# Substitutions in a minibinder against a DUF4142 domain-containing protein

The target was a DUF4142 domain-containing protein from *Mucilaginibacter* sp.

Target sequence: MRKTSSIIMIMLSALMFQACKDSKKENSIIGIDQTGSLVSEDDANFAVSAADRGTTEVELSFFAKDKLVNSNVKGLAAMILKDYAKANEDLMSIAAAKKINLSLNSDGQDEKDELNSKTGSEFDKAFIAKLAEDNEKAVKLFDNGADDVKDKELNAFAAKTLAILKKQADAIKAMQDSMK

Starting binder sequence: MSSAQLIILIIVMIKLLVLVFIFLMDLGTLDKEDREDIKERFKRLFKMLDKAIEEYKKEKKKKKN

This is the structural model for those sequences.
């Protein structure tokens, strides 16, 4: 299974490299151009922020996969990764339909660097604290989105995802309390 | 969104779904419902990818003409 997964990742990376090369060429003018979008600039900005956050969180959770030692923390990380991967897929579908240009500038390196100095249960505690911090920011972003986004599909996405993030908040708090 | 950007986003979503599959499999929590959901999402994403690649090819043809 691990060898098969590596081959799949290599093949997807090669295809991504070619498409990224052409996309970079077309986007070289200025940052995120929303010309032709079917939503307001504010609605598009919400979608961009949501996509960046979701991608960063999935990558951070997978980065932690082999460093986490507590099986319950691993289970929480897997749930969060599953939730954000699904949310990002739904968001991409909406963005494609609404002609919203999404950013690929998700950079979690600072977060990974902060965690890399820790091991064992210290790593697990630091990872959960980071999840809590990220969840609070995500709840704020999506709460504002559910209040302010005008596009009906994007607003429904914001409200649905906010409910998921609040359930994550409860699970994260329970995990932190159990690790005292 | 250009067709080139869409291709990249679909590939990223496929990557994220692969990461979900690997994590759940390694953790031993990949049940039948998760397997069916992941299978259906892969089918949907590859279908979207095929469409995006066809649109990309059409755009390159138009630029040459």
């Amino acid at each position: 299974m691990r060898k098969t997964s590596s081959i799949i990742m290599i093949m997807l990376s090669a295809l991504m490299f070619q498409a990224c090369k052409d996309s970079k060429k077309e986007n070289s003018i200025i940052g995120i151009d929303q010309t032709g979008s079917l939503v307001s600039e504010d609605d598009a900005n919400f979608a961009v922020s949501a996509a960046d956050r979701g991608t960063t969180e999935v990558e951070l959770s997978f980065f932690a996969k082999d460093k986490l030692v507590n099986s319950n923390v691993k289970g929480l990380a897997a749930m969060i990764l599953k939730d954000y991967a699904k949310a990002n897929e739904d968001l991409m579908s909406i963005a494609a339909a609404k002609k919203i240009n999404l950013s690929l500038n998700s950079d979690g390196q600072d977060e990974k660097d902060e965690l890399n100095s820790k091991t064992g249960s210290e790593f697990d505690k630091a990872f959960i604290a980071k999840l809590a911090e990220d969840n609070e920011k995500a709840v704020k972003l999506f709460d504002n989105g559910a209040d302010d986004v005008k596009d009906k599909e994007l607003n429904a996405f914001a409200a649905k995802t906010l409910a998921i993030l609040k359930k994550q908040a409860d699970a994260i708090k329970a995990m932190q309390d159990s690790m005292k | 969104m250009s067709s080139a950007q869409l291709i990249i986003l679909i590939i990223v979503m496929i990557k994220l779904l692969v990461l979900v599959f690997i994590f759940l499999m390694d953790l031993g929590t990949l049940d039948k419902e998760d397997r069916e959901d992941i299978k259906e999402r892969f089918k949907r994403l590859f279908k979207m990818l095929d469409k995006a690649i066809e649109e990309y090819k059409k755009e390159k043809k138009k630029k040459k003409n």

All structures and outcomes described here were predicted by computation, and none was tested in an experiment.

## Step 1: Met13Ser

Met13Ser in the binder, compared with the starting design, produced tighter predicted binding. Met13, in the binder's first helix, had rested against target Asn88, Glu89 and Met92. Serine only grazed the latter two, while binder Leu16 gained contact with target Asn88. A smaller side chain may have let the helix settle more comfortably. This variant became the baseline, the design on which further substitutions were made.

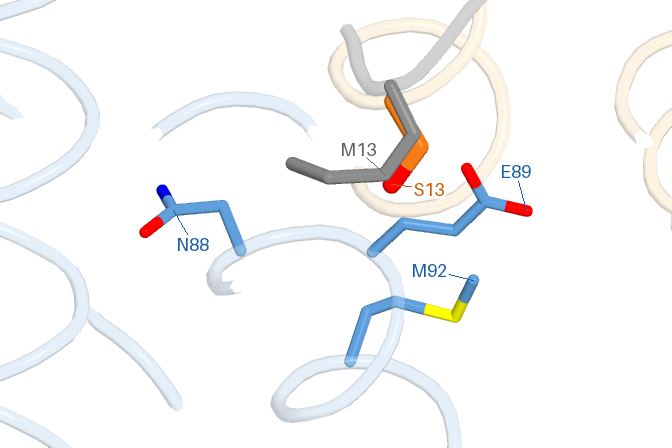
Met13Ser, with the old side chain in gray, the new one in orange, and target Asn88, Glu89 and Met92 in blue. These views use one predicted model apiece and draw its polar contacts as dashes; the description keeps to bonds found in a majority of the models.

## Step 2: Ser13Pro

Ser13Pro left the binder's predicted affinity about unchanged. Proline sat more closely against target Glu89 and Met92 than serine had. Binder Leu9 and Leu16 picked up contacts while Met1 and Ile10 lost some, so gains and losses may have balanced. The baseline kept Ser13.

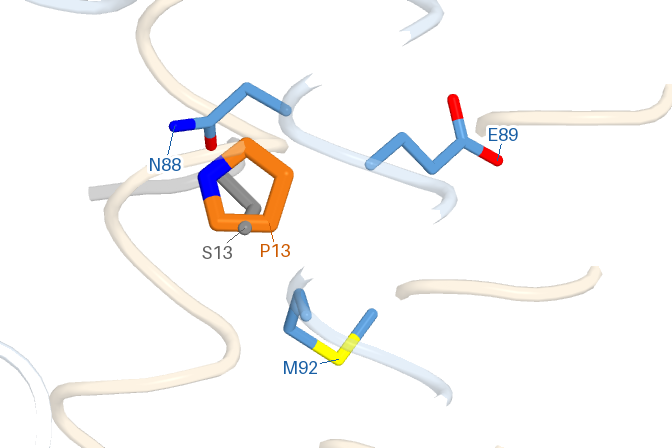
Ser13Pro beside target Asn88, Glu89 and Met92.

## Step 3: Gln5Asp

The Gln5Asp variant lost a great deal of predicted affinity. Gln5, near the start of the binder's first helix, had only brushed target Asn101, a contact too light to explain the loss. The variant could not be placed reliably on the target, so the contacts of aspartate were unknown. Gln5 was retained.

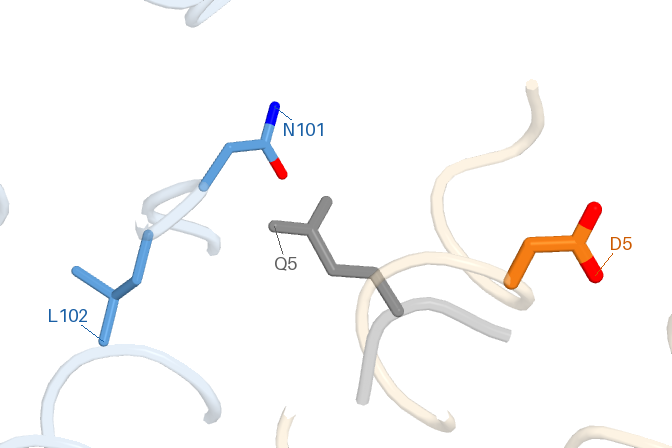
Gln5Asp, with the variant laid onto the baseline's pose, near target Asn101 and Leu102.

## Step 4: Arg41Ser

Compared with the baseline, Arg41Ser produced much looser modelled binding. From the binder's second helix, Arg41 had lain against target Lys86 and Glu89 and formed a salt bridge with the glutamate. Serine made only a hydrogen bond to Glu89, probably a poor replacement for arginine's reach and positive charge. Arg41 stayed.

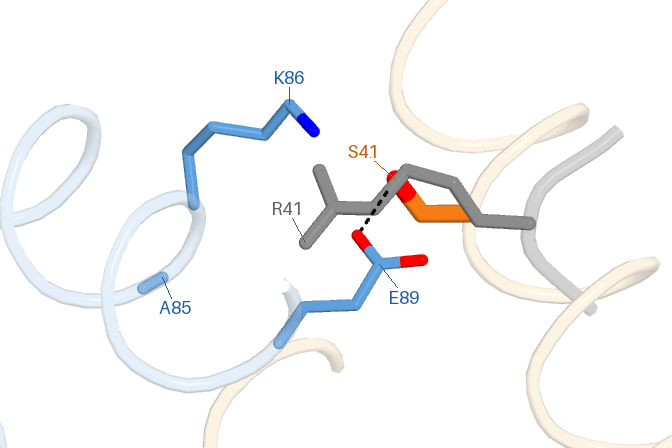
Arg41Ser facing target Ala85, Lys86 and Glu89.

## Step 5: Leu19Phe

Leu19Phe sharply lowered the binder's computed affinity. Leu19, in the first helix, had contacted target Phe62. Phenylalanine kept that partner and also reached target Met9, Val58 and Leu81. The added hydrophobic contacts did not account for the loss, although the rigid ring may have crowded a space better suited to leucine. The substitution was dropped.

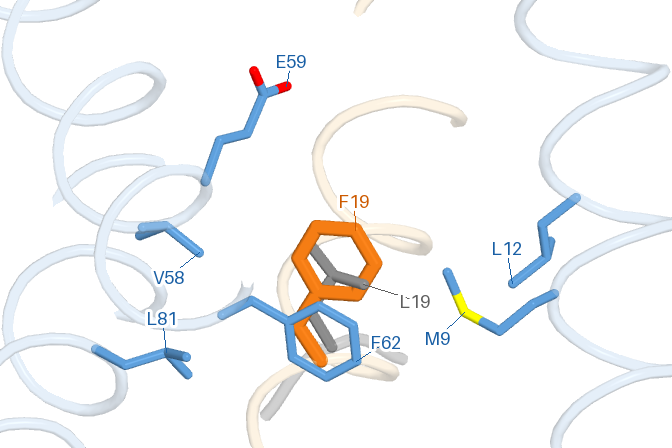
Leu19Phe among target residues including Met9, Val58, Phe62 and Leu81.

## Step 6: Phe21Tyr

The Phe21Tyr variant was predicted to lose much of its affinity. Phe21, in the binder's first helix, had made no lasting contact with the target, and tyrosine merely skimmed target Met1. The contacts left it unclear why one added hydroxyl cost so much. The baseline kept Phe21.

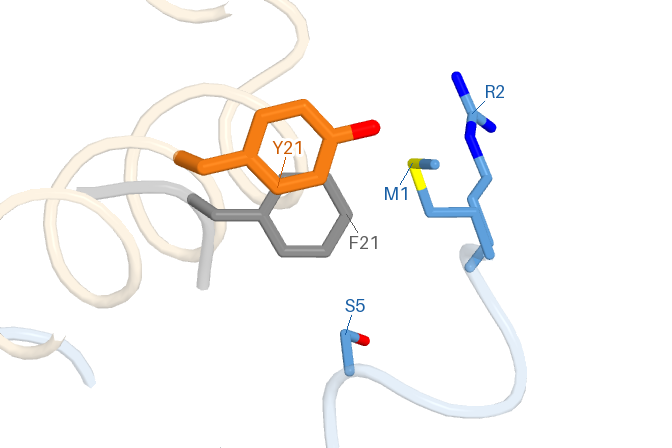
Phe21Tyr near target Met1, Arg2 and Ser5.

## Step 7: Asp26Pro

Asp26Pro gave far looser predicted binding than the baseline. Asp26, late in the binder's first helix, had formed a salt bridge with target Lys65, though it also lay near the negative charge of target Asp66. No dependable bound structure emerged for the variant. Proline lacks both a charge and the backbone NH used in helical hydrogen bonds, and either could have mattered. Asp26 was retained.

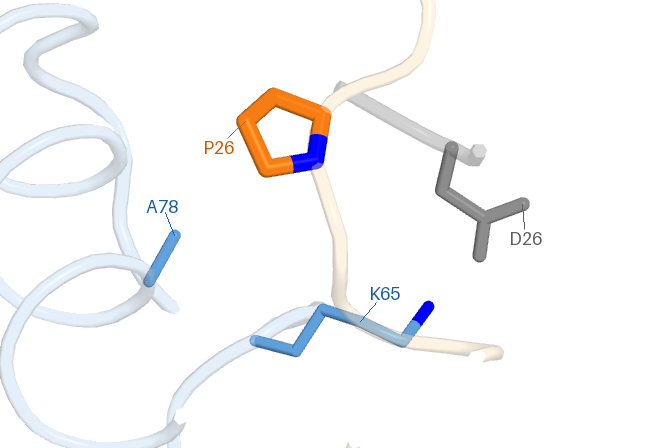
Asp26Pro, with the variant superimposed on the baseline's pose, beside target Lys65 and Ala78.

## Step 8: Met1Phe

The effect of Met1Phe was a large fall in predicted affinity. In the binder's N-terminal loop, Met1 had leaned on target Ala95 and made a backbone hydrogen bond to target Asn101. Phenylalanine instead met target Ala96, Lys99 and Ile100, without that bond. Accommodating the ring may have pulled the terminus out of register. The binder kept Met1.

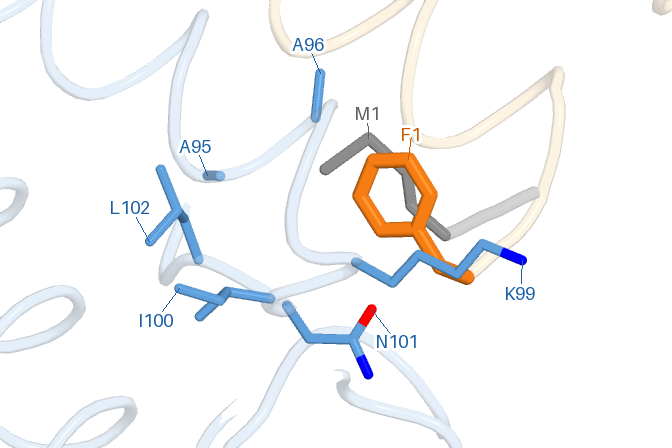
Met1Phe with target residues including Ala95, Ala96, Lys99, Ile100 and Asn101.

## Step 9: Ile11Tyr

The Ile11Tyr variant suffered a large loss of modelled affinity. Ile11, in the binder's first helix, had touched target Leu15, whereas tyrosine lay against target Leu12 and Met16. A bulky ring with a polar tip plausibly suited this nonpolar surface less well. A new salt bridge between binder Asp37 and target Lys86 did not compensate, and Ile11 stayed.

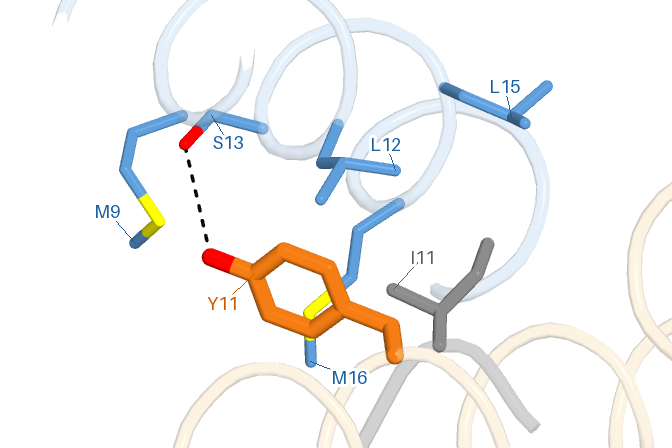
Ile11Tyr against the target stretch bearing Leu12, Leu15 and Met16.

## Step 10: Leu6Ala

Relative to the baseline, Leu6Ala produced looser computed binding. Leu6, early in the binder's first helix, had made glancing contact with target Met92 and Ala96, while alanine had no consistent partner. Even this light hydrophobic contact seemed to contribute, and Leu6 was kept.

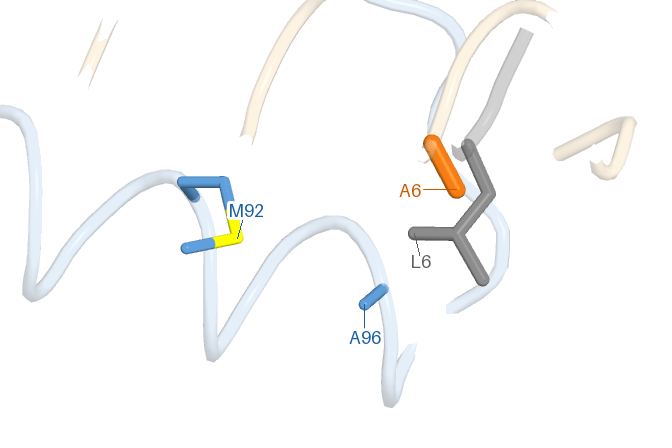
Leu6Ala opposite target Met92 and Ala96.

## Step 11: Gln5Glu

Gln5Glu greatly lowered the binder's expected affinity. Glutamate brushed target Asn101 just as glutamine had. Further along the helix, binder Ile10 and Ile11 lost contact with target Met92 and Leu15, respectively, while binder Val12 reached target Leu104. Both acidic replacements at position 5 fared badly, which suggested that negative charge, or loss of the amide, mattered more than length. The baseline was unchanged.

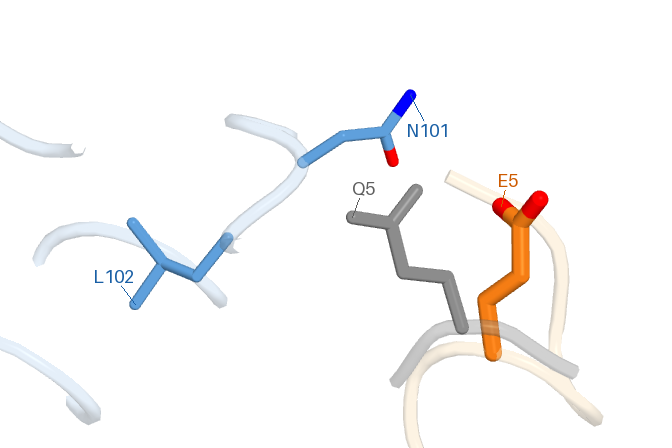
Gln5Glu beside target Asn101 and Leu102.

## Step 12: Phe23Tyr

The Phe23Tyr variant lost predicted affinity. Phe23, in the binder's first helix, had nestled among target Phe62, Lys65, Ala77, Ala78 and Leu81. Tyrosine kept these neighbours and added a hydrogen bond to the backbone of target Lys74, and new salt bridges appeared on the binder's second helix. These gains did not explain the decline, although burying a hydroxyl can cost more than its hydrogen bond repays. Phe23 stayed.

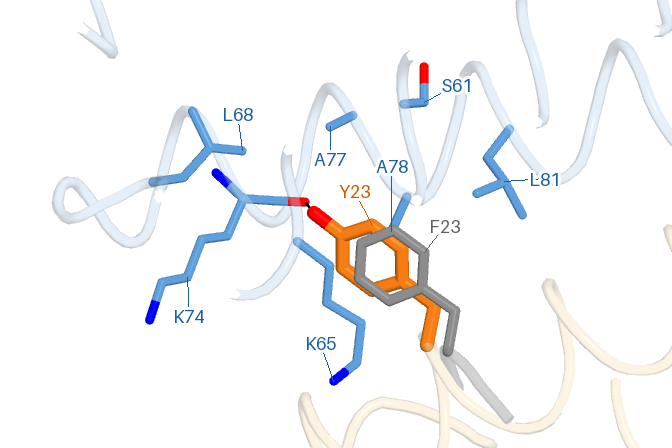
Phe23Tyr among target residues including Lys65, Lys74, Ala77, Ala78 and Leu81.

## Step 13: Leu9Trp

Leu9Trp produced much looser predicted binding than the baseline. Leu9, in the binder's first helix, had rested on target Leu102. Tryptophan also reached target Ala51 and Met92, but the backbone hydrogen bond between binder Met1 and target Asn101 disappeared. The large indole may have pushed the binder's N-terminus away from that target loop. Leu9 was retained.

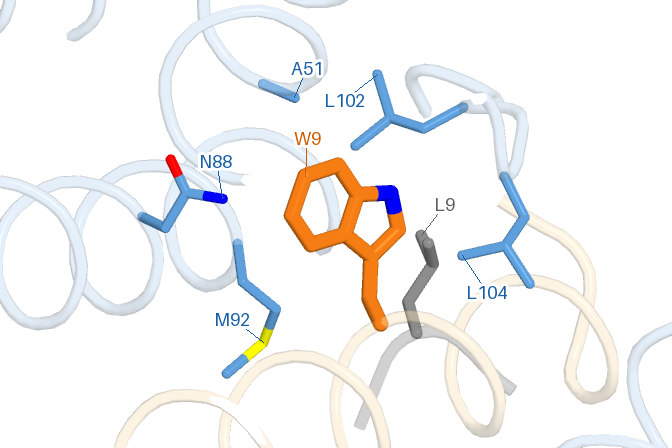
Leu9Trp with target Ala51, Asn88, Met92, Leu102 and Leu104.

## Step 14: Leu16Glu

Leu16Glu raised the binder's predicted affinity. Leu16, midway along the first helix, had contacted target Val58, Ala85 and Asn88. Glutamate gave up Ala85 but still lay against Val58 and Asn88, and it formed a hydrogen bond with the latter. Its methylene groups probably preserved enough packing while its carboxylate gave the asparagine a polar partner. Glu16 joined Ser13 in the new baseline.

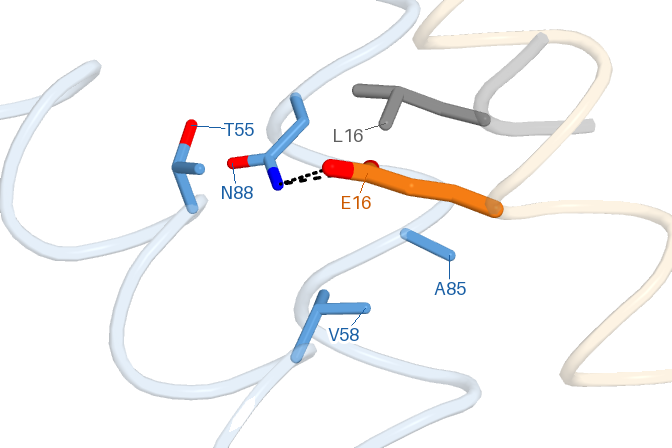
Leu16Glu amid target Thr55, Val58, Ala85 and Asn88.

## Step 15: Leu9Ile

The Leu9Ile variant roughly kept its modelled affinity. In the new baseline, binder Leu9 contacted target Met92, Leu102 and Leu104, and isoleucine did likewise. This hydrophobic patch appeared to tolerate different branching at the same size, in contrast to the bulk of tryptophan. Leu9 remained in the baseline.

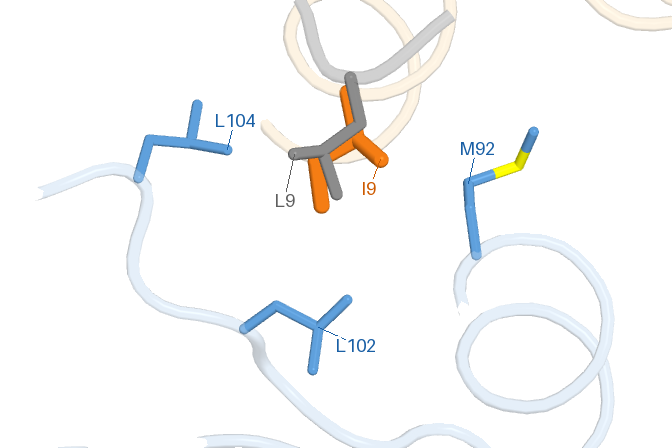
Leu9Ile against target Met92, Leu102 and Leu104.

## Step 16: Phe23Tyr with Glu16 in place

Phe23Tyr, compared with the baseline that now carried Glu16, produced about equivalent predicted binding. Both rings lay against target Lys65, Ala77, Ala78 and Leu81, and tyrosine again bonded to the backbone of target Lys74. Meanwhile, binder Gln5 lost a hydrogen bond to the backbone of target Leu102. The hydroxyl's effect seemed to depend on the rest of the binder, but it brought no net gain in either setting. Phe23 was kept.

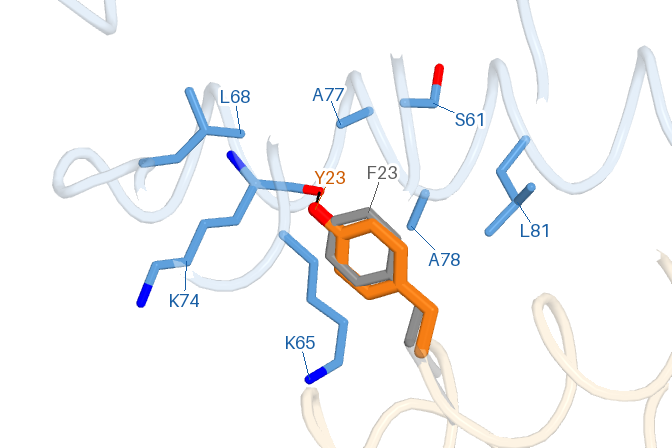
Phe23Tyr in the Glu16 binder, with target residues including Lys65, Lys74, Ala77, Ala78 and Leu81.

## Met13Ser+Leu16Glu

The best design overall was Met13Ser+Leu16Glu. It was predicted to bind far more tightly than the starting binder, and its interface was modelled with confidence.

Final binder sequence: MSSAQLIILIIVSIKELVLVFIFLMDLGTLDKEDREDIKERFKRLFKMLDKAIEEYKKEKKKKKN

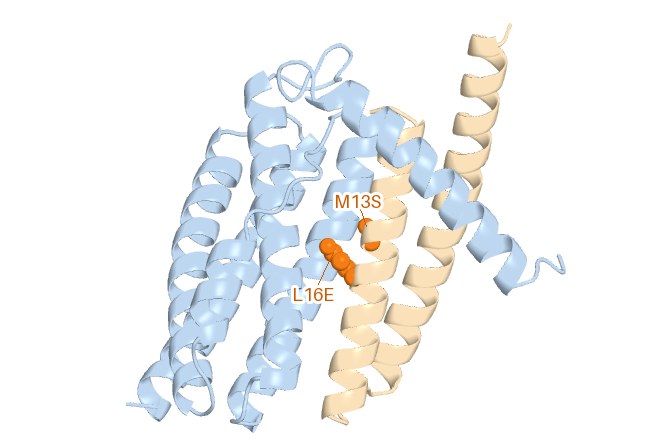
The whole Met13Ser+Leu16Glu complex, with the target in pale blue, the binder in pale orange and the substituted side chains as orange spheres.

## What the predictions favored

The binder's first helix carried most of the interface, largely through hydrophobic side chains. The predictions favored leucine or isoleucine at position 9 against target Met92, Leu102 and Leu104, Leu19 against target Phe62, and Phe23 beside target Ala77, Ala78 and Leu81. Binder Leu6 was preferred to alanine. Binder Ile7, Ile8, Ile10, Val20, Ile22 and Leu27 also contacted the target but were never varied.

Both improvements came near target Asn88, where a large hydrophobic residue gave way to a smaller or more polar one. Binder position 13 favored a compact side chain, with proline about as good as serine, and position 16 favored a glutamate that could both pack and accept a hydrogen bond. The predictions also supported keeping the binder's neutral Gln5 and its salt bridges from Arg41 to target Glu89 and from Asp26 to target Lys65, although Asp26 was compared only with proline.

The changes to avoid in the binder were aromatic residues at positions 1, 9, 11 and 19, acidic residues at 5, tyrosine at 21, proline at 26 and serine at 41, while tyrosine at 23 was neutral at best. Larger side chains often touched more of this target, yet the predictions favored those that appeared to match each site in size and polarity.